# Mutations in a minibinder directed at UPF0311 protein GXP67_01665

The binder covered a patch of β-strands and adjoining loops on the bacterial UPF0311 protein GXP67_01665. This surface offered exposed backbone groups, small threonine and glycine residues, and a hydrophobic isoleucine with polar and charged neighbours.

Target sequence: MAYKSPKLEFAFEATITLSHIYEIGETAYGKRRIIPITGGTFHGPAIKGIILPGGADYQLIRKDGVAELEAKYALQADDGTLIYIINKGLRHGPEQVMKRLAAGEEVDPKTYYFRTSPAFEVIPGPHDWLTRSVFIGEGIRRKDSVEVRFWQVV

Starting design, a minibinder of 69 residues: MRKPVQVLPDRDAGVRIEVYGDPPTLVVYDIKKGYKVIKEKKLKKKPGEDKNFATKIHKIIIEMRKRRQ

Modelled complex:
């Protein structure tokens, strides 16, 4: 019997708004950037809501050019439930593509890699299915935001 | 020039909602018409203090999506 890949089911899509990047610079661990989150919205067939301000992406750019993403922030579902998310991921691509992204240019998302593995924390209730499955994220970098489509591995 | 404390966009509705903290204020901008102000509303609670805030935001977004159809 041939092995089949696991299936992905769409969970929700988020638009995460960002403010100005704080460039720490080259540290012993790599190039450190802190990218504050100012808000956003999300929606899907089973959940929708808003993204609360106060989180950030604690980004580390390695010497090989790979950006290690680690965004920590809160969601508020439309029933008022608060959800904590840690969205870790990788973003990389050809040097010229990454330079265009850094300059704020529109770049075809098929020309670079942007994938994440989020983890969620929420109280027991209608949204706790977020804590009982593995999810992956598919990201698109925009000028002032990041769009992430989250898929449930079923 | 005031800075929003929270930004809430929706591409399909064609809006950018900005929330200001002092005084607490919500402003809805029409992205498709040069960021023209559609609505401005004083808020009783600061962002994060209103457990119904997400519902209020999505009601605005749903209404605007219907108007775009």
């Amino acid at each position: 019997m041939a092995y089949k890949s696991p299936k992905l089911e769409f969970a929700f899509e988020a638009t995460i708004t960002l403010s100005h990047i704080y460039e720490i610079g080259e540290t012993a661990y790599g190039k450190r950037r802190i990218i504050p989150i100012t808000g956003g919205t999300f929606h899907g067939p089973a959940i929708k809501g808003i993204i609360l301000p106060g989180g950030a992406d604690y980004q580390l750019i390695r010497k090989d050019g790979v950006a290690e993403l680690e965004a920590k922030y809160a969601l508020q579902a439309d029933d008022g439930t608060l959800i904590y998310i840690i969205n870790k991921g990788l973003r990389h691509g050809p040097e010229q593509v990454m330079k265009r992204l850094a300059a704020g240019e529109e770049v075809d998302p098929k020309t670079y890699y942007f994938r994440t593995s989020p983890a969620f924390e929420v109280i027991p209730g209608p949204h706790d299915w977020l804590t009982r499955s593995v999810f992956i994220g598919e990201g698109i970098r925009r000028k002032d935001s990041v769009e992430v489509r989250f898929w449930q591995v079923v | 020039m005031r800075k929003p404390v929270q930004v809430l966009p929706d591409r399909d509705a064609g809006v950018r909602i900005e929330v200001y903290g002092d005084p607490p204020t919500l402003v809805v901008y029409d992205i498709k018409k040069g960021y023209k102000v559609i609505k401005e509303k004083k808020l009783k609670k600061k962002p994060g203090e209103d457990k119904n805030f997400a519902t209020k935001i999505h009601k605005i977004i749903i209404e605007m999506r219907k108007r775009r159809q």

All structures and binding effects described here were computed, and none was measured.

In the starting model, the binder's first strand, from Gln6 to Pro9, lay along the target and paired with the backbone of target Thr38 and Gly40. Binder Leu8 joined Phe53, Ala54 and Ile57 of the binder's first helix around target Ile50, while binder His58 rested on target Lys48 and Gly49. Every mutation was made in the binder, and each mutant was built from and compared with the baseline, the best design up to that point.

## 1. Gln6→Asp + Ala54→Phe

Gln6→Asp + Ala54→Phe was predicted to destabilize the complex. In the baseline, binder Gln6 hydrogen-bonded to the backbone of target Ile51 and lay against target Pro53, while binder Ala54 nestled against target Ile50 and Gln76. The mutant could not be placed reliably. Aspartate may have been ill-suited to the hydrogen bond, or the phenyl ring too bulky for the alanine's space, but the effects were not separated.

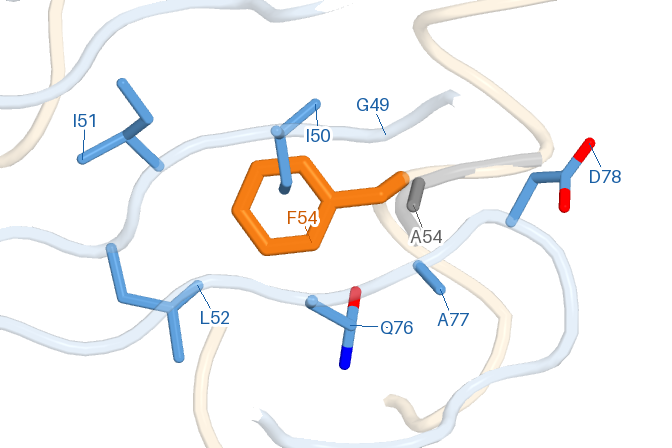
Ala54→Phe overlaid on the baseline pose, with the old side chain in gray, the new one in orange, and target residues including Ile50 and Gln76 in blue. Here and below, any dashes link polar atoms that lie close in one sampled model; the discussion ignores those that don't recur across predictions.

## 2. Gln6→Leu + Lys45→Leu

Predicted binding was reduced by Gln6→Leu + Lys45→Leu. Binder Lys45, in a loop, had made no consistent target contact, and the mutant's position on the target was uncertain. A leucine side chain cannot reproduce glutamine's hydrogen bond to target Ile51, which offered a plausible explanation without excluding an effect of the loop mutation.

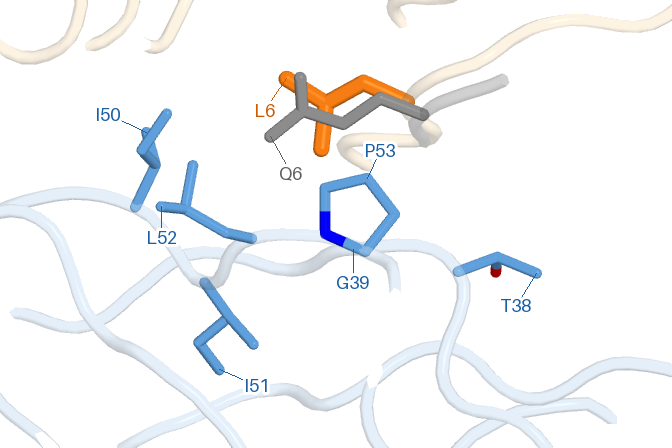
Gln6→Leu beside target Ile50, Ile51, Leu52 and Pro53.

## 3. Asp50→Lys

The charge reversal Asp50→Lys reduced predicted binding. This binder loop residue had hydrogen-bonded to target Gln76 through its backbone, and the mutant had no dependable bound arrangement. Because lysine retains the same backbone groups, that contact alone did not explain the loss.

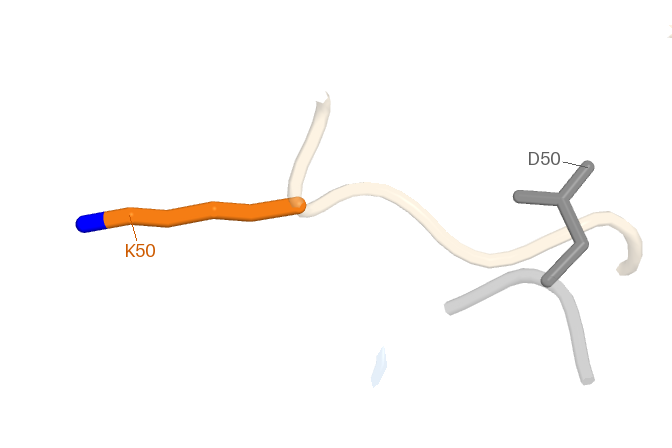
Asp50→Lys overlaid on the baseline pose, with no target residue close enough to be drawn.

## 4. Val7→Asn + Arg11→Thr

Together, Val7→Asn + Arg11→Thr were predicted to destabilize the complex. Binder Val7 had leaned on target Thr17 and paired with the backbone of target Thr38 and Gly40. Binder Arg11, in a loop, had sat near the like-charged target Arg142. The new contacts could not be assigned with confidence. Asparagine is more polar than valine and favors strands less, so it may have weakened the pairing, although it was not tested alone.

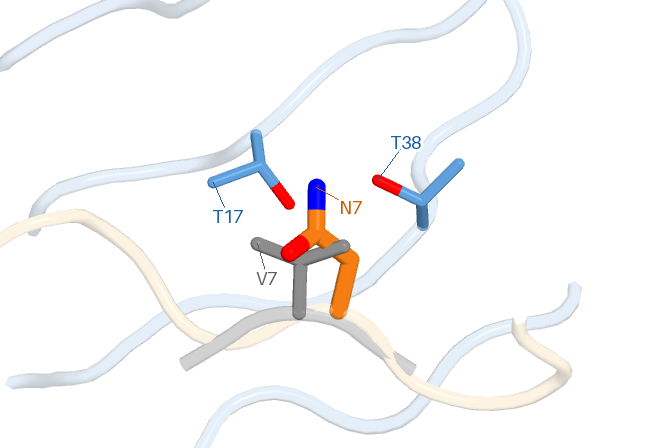
Val7→Asn with target Thr17 and Thr38.

## 5. Val5→Arg + Arg11→Lys

Val5→Arg + Arg11→Lys left predicted binding essentially unchanged, and the baseline was kept. At binder strand position 5, arginine only grazed target Thr38 and Pro53, as valine had. Binder Lys11 no longer came close to target Arg142 and made marginal contact with target Glu147. Easing the apparent charge repulsion thus brought no net benefit in this pair.

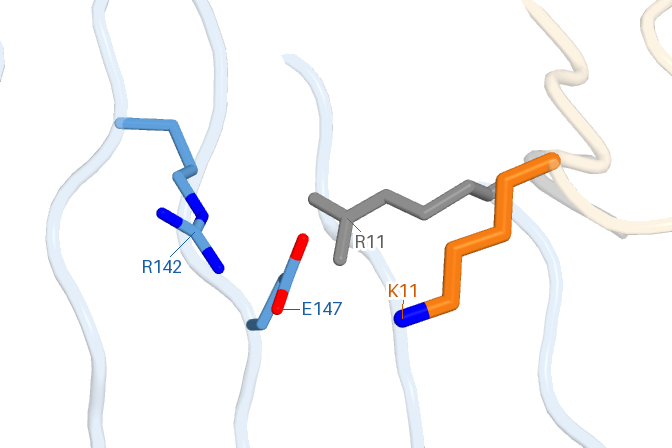
Arg11→Lys with target Arg142 and Glu147.

## 6. Ala54→His

With Ala54→His, predicted binding was reduced. The alanine's close fit against target Ile50 and Gln76, including its backbone hydrogen bond to the latter, gave way to an unresolved binding mode. This single mutation suggested that the helix had little room for a ring here, consistent with the earlier phenylalanine mutant.

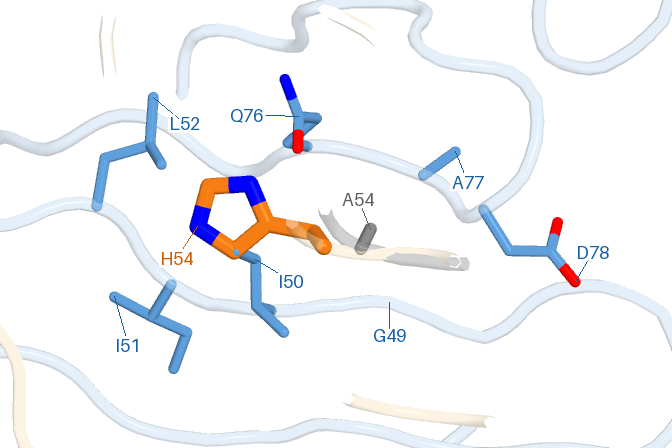
Ala54→His overlaid on the baseline pose, among target residues including Gly49, Ile50 and Gln76.

## 7. Arg11→His

Arg11→His had no appreciable effect on predicted binding and was not retained. Histidine is mostly uncharged at neutral pH and might have relieved repulsion from target Arg142. However, the mutant was not positioned reliably, so its contacts remained unknown.

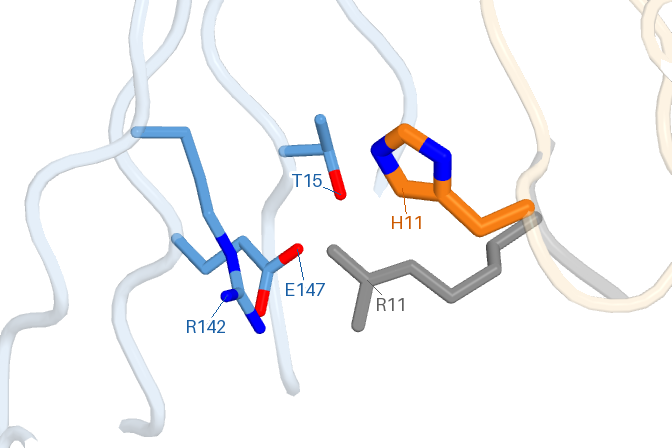
Arg11→His with target Thr15, Arg142 and Glu147.

## 8. Ile62→Glu

Ile62→Glu was predicted to stabilize the complex and became the new baseline. Neither residue at this binder helix position made persistent contact with the target, so direct contacts did not account for the gain. Glutamate may simply have suited an exposed helical site better than the hydrophobic, β-branched isoleucine.

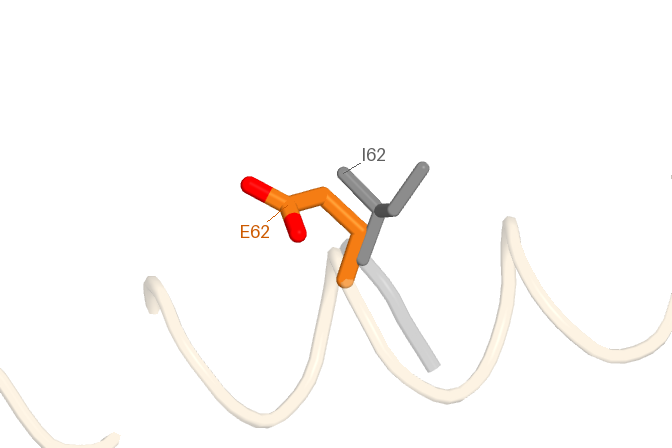
Ile62→Glu, with no target residue near enough to appear.

## 9. Leu8→His + His58→Arg

Leu8→His + His58→Arg sharply reduced predicted binding. In the baseline, binder Leu8 contacted target Thr41 and Ile50. Binder His58 lay over target Lys48 and Gly49 and hydrogen-bonded to the backbone of target Phe42 and Gly49. No trustworthy arrangement emerged for the mutant. A polar ring in the hydrophobic cluster and a positive charge near target Lys48 were both plausible liabilities.

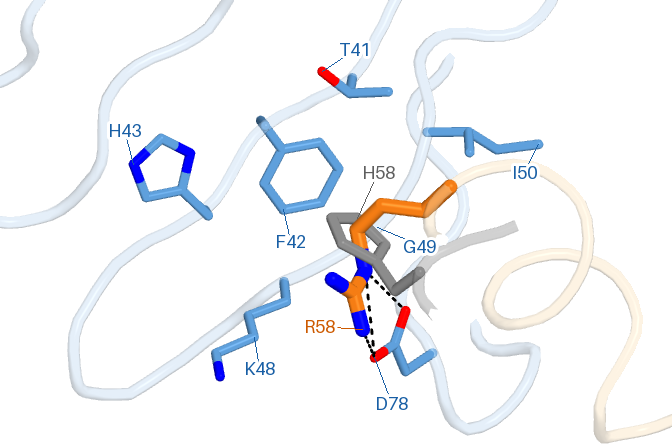
His58→Arg among target residues including Phe42, His43, Lys48 and Gly49.

## 10. Gln6→Phe + His58→Tyr

The aromatic pair Gln6→Phe + His58→Tyr was predicted to destabilize the complex. Binder Tyr58 kept the histidine's contacts and also reached target Thr41. Binder Phe6 lay against target Gly39 and Pro53 but lacked the hydrogen bond to target Ile51.

Neighbouring strand contacts shifted as well. Binder Val7 gained a backbone hydrogen bond to target Thr17 and packing with target Thr38, but lost its pairing with target Gly40. Binder Leu8 exchanged target Ile50 for Gly40, and binder Pro9 lost its packing against that glycine. A poorer fit of the strand may therefore have outweighed the added contacts.

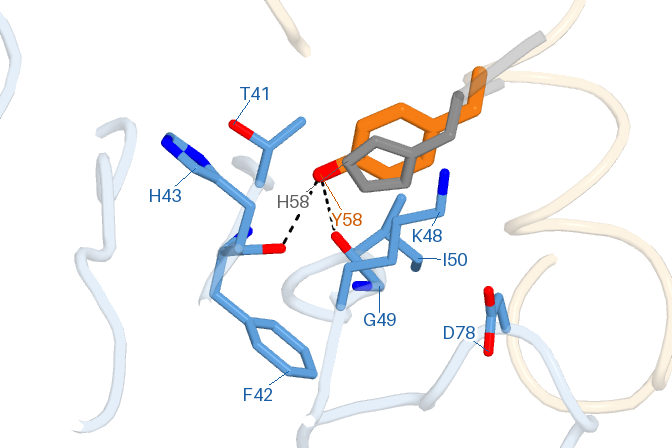
His58→Tyr with target residues including Thr41, Phe42, Lys48 and Gly49.

## 11. Ile61→Val

Predicted binding was greatly reduced by Ile61→Val. This binder helix residue had only brushed target Thr41, yet shortening it by one carbon left the complex without a well-defined geometry. So slight a contact did not explain the effect. The isoleucine may instead have supported the binder's own packing.

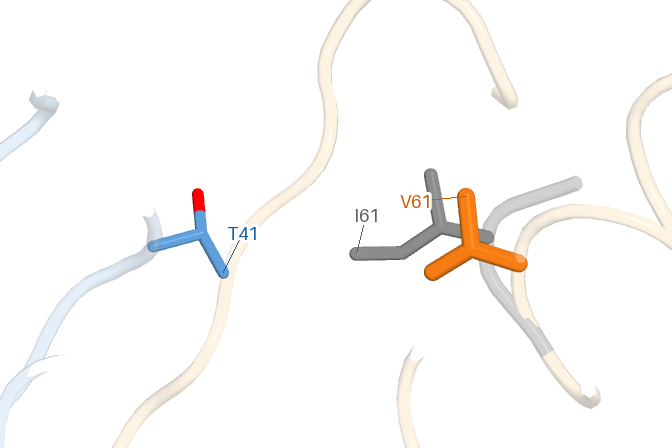
Ile61→Val beside target Thr41.

## 12. Phe53→Tyr + Ala54→Gly

Phe53→Tyr + Ala54→Gly was predicted to destabilize the complex strongly. Both original helix residues had pressed against target Ile50, and the alanine also met target Gly49 and Gln76. The mutant's placement was uncertain. Tyrosine added a hydroxyl to a hydrophobic contact, whereas glycine removed a methyl group and tends to loosen helices. Either could have been responsible.

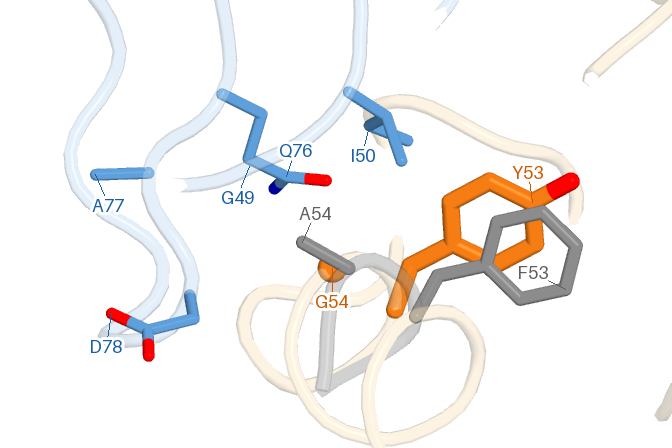
Phe53→Tyr + Ala54→Gly with target Gly49, Ile50, Gln76, Ala77 and Asp78.

## 13. His58→Trp

His58→Trp greatly improved predicted binding and joined Glu62 in the baseline. Tryptophan preserved the contacts with target Lys48 and Gly49, including the hydrogen bond to the glycine backbone, and extended onto target His43. The hydrogen bond to target Phe42 disappeared, as did packing between binder Ala54 and target Gly49, but binder Glu62 now formed a salt bridge with target Lys48. The indole probably suited this site by combining a broad, flat surface with a hydrogen-bond donor.

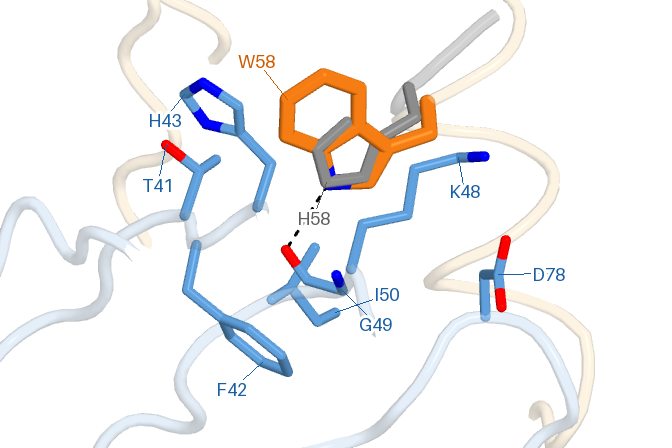
His58→Trp among target residues including Phe42, His43, Lys48 and Gly49.

## 14. Val7→Ile + Thr55→Ser

Val7→Ile + Thr55→Ser was predicted to stabilize the complex, and both mutations were carried forward. Binder Ile7 maintained the contact with target Thr17 and the backbone pairing with target Thr38 and Gly40. In the helix, binder Ser55 only skimmed target Asp78, whose backbone had accepted a hydrogen bond from threonine. The larger, still β-branched isoleucine may have fitted more fully, but no new contact explained the gain, and neither mutation could be credited alone.

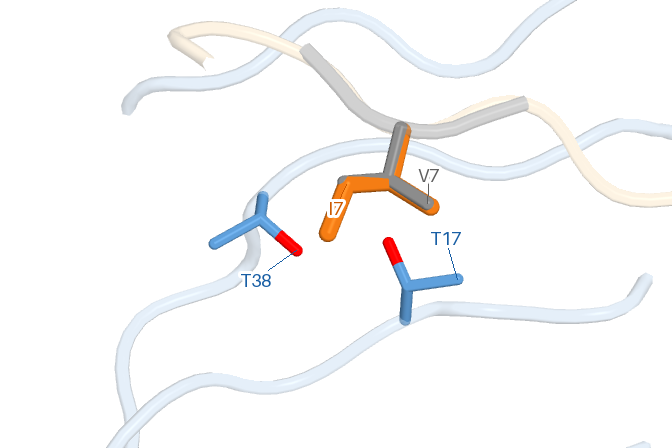
Val7→Ile with target Thr17 and Thr38.

## 15. Lys51→Glu + Glu62→Gln

Predicted binding was about the same after Lys51→Glu + Glu62→Gln, so the baseline stood. Binder loop residue 51 remained peripheral, keeping faint contact with target Gln76 and Gly80 but not Asp79. Binder Gln62 stayed near target Lys48 without the salt bridge. That bridge therefore appeared dispensable, unless the loop mutation compensated for its loss.

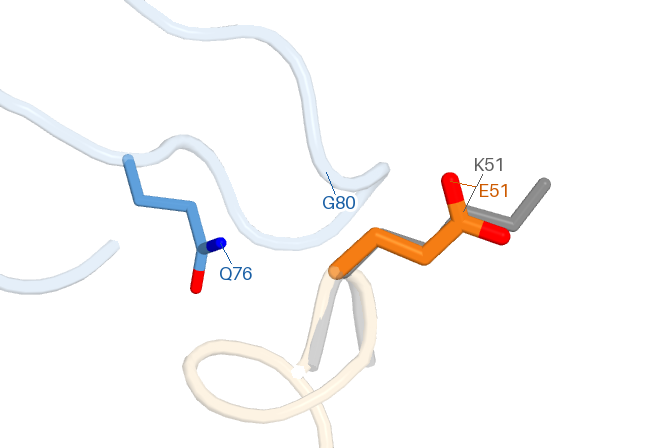
Lys51→Glu with target Gln76 and Gly80.

## 16. Lys51→Thr

Lys51→Thr left predicted binding effectively unchanged and was not adopted. Threonine, like lysine, made only glancing contact with target Gln76, Asp79 and Gly80, while binder Ala54 regained its packing against target Gly49. The loop position seemed to depend little on side-chain length or charge.

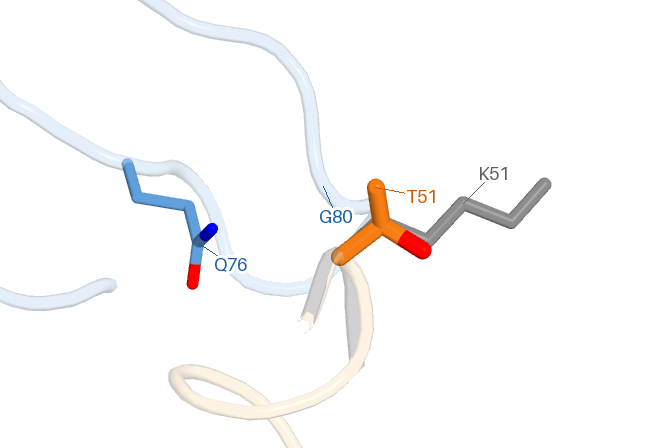
Lys51→Thr with target Gln76 and Gly80.

## 17. Ile7→Lys + Leu8→Ile

The strand mutations Ile7→Lys + Leu8→Ile reduced predicted binding. Binder Lys7 kept the strand pairing but replaced packing against target Thr17 with a backbone hydrogen bond. Binder Ile8 scarcely reached target Gly40, Thr41 and Ile50. Next to it, binder Pro9 lost its packing with target Thr15 and Gly40 and its backbone hydrogen bond to target Thr41. New helix contacts, from binder Ala54 to target Gly49 and binder Trp58 to target Thr41, apparently did not offset the looser strand.

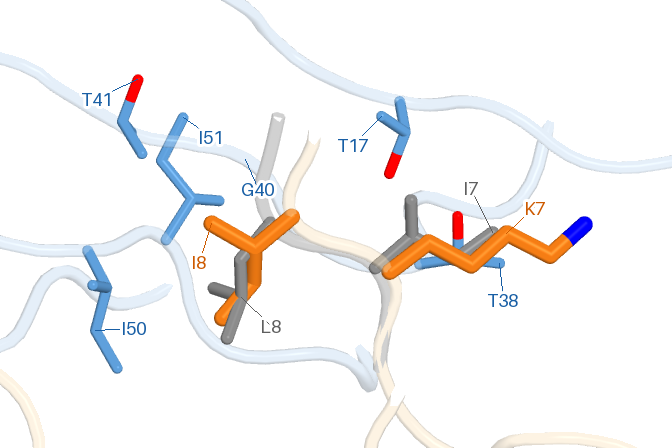
Ile7→Lys + Leu8→Ile with target residues including Thr17, Gly40, Thr41 and Ile50.

## 18. Leu8→Ala + Ser55→Thr

Leu8→Ala + Ser55→Thr was predicted to destabilize the complex markedly. Binder Ala8 no longer reached target Ile50 and made only weak contact with target Gly40 and Thr41. Binder Thr55 restored the hydrogen bond to the backbone of target Asp78, and binder Ala54 again met target Gly49. Since earlier baselines had tolerated Thr55, removal of the leucine's hydrophobic bulk was the likelier cause, although it was not isolated.

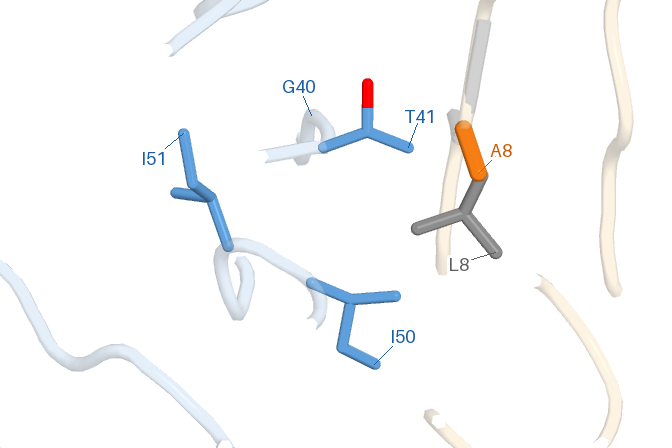
Leu8→Ala with target Gly40, Thr41, Ile50 and Ile51.

## Final design and preferences of the target

The best design was mutant 14, which carried Val7→Ile + Thr55→Ser + His58→Trp + Ile62→Glu relative to the start. Its predicted binding was greatly improved over the starting design, and its interface was modelled with confidence.

Final sequence: MRKPVQILPDRDAGVRIEVYGDPPTLVVYDIKKGYKVIKEKKLKKKPGEDKNFASKIWKIIEEMRKRRQ

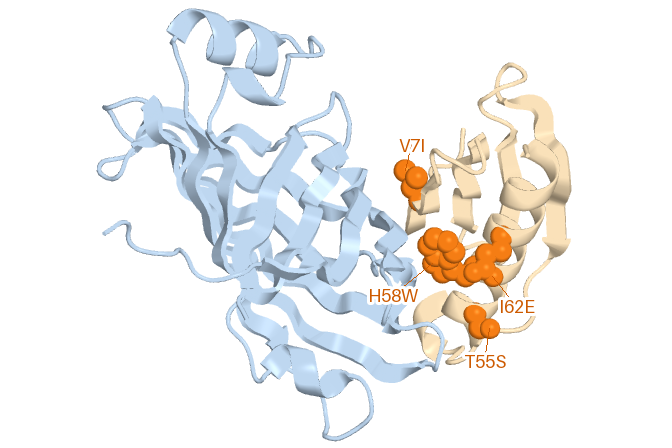
The whole final complex, with the target in pale blue, the binder in pale orange, and side chains that differ from the start as orange spheres.

The predictions favored a binder strand paired with the backbone of target Thr38 and Gly40. Its preferred form had a hydrophobic, β-branched residue at binder position 7 against target Thr17, and leucine at position 8 reaching target Thr41 and Ile50. These were flanked by binder Gln6, donating a hydrogen bond to target Ile51, and binder Pro9, which was never varied. Every mutant that replaced Gln6 or Leu8, or made position 7 polar, had reduced predicted binding, although each carried a second mutation.

In the binder helix, the clearest preference was for tryptophan at position 58, covering target His43, Lys48 and Gly49 while donating a hydrogen bond to the target backbone. The favored designs also kept binder Phe53, Ala54 and Ile57 around target Ile50. Glutamate was preferred to isoleucine at binder position 62, though its salt bridge did not appear essential. Binder positions 5, 11 and 51 tolerated the replacements tried.

The predictions argued against placing a ring at binder position 54, and against shrinking the hydrophobic cluster or making it more polar. They also disfavored lysine in place of binder Asp50 and valine in place of binder Ile61, two side chains that mattered despite having little direct contact with the target.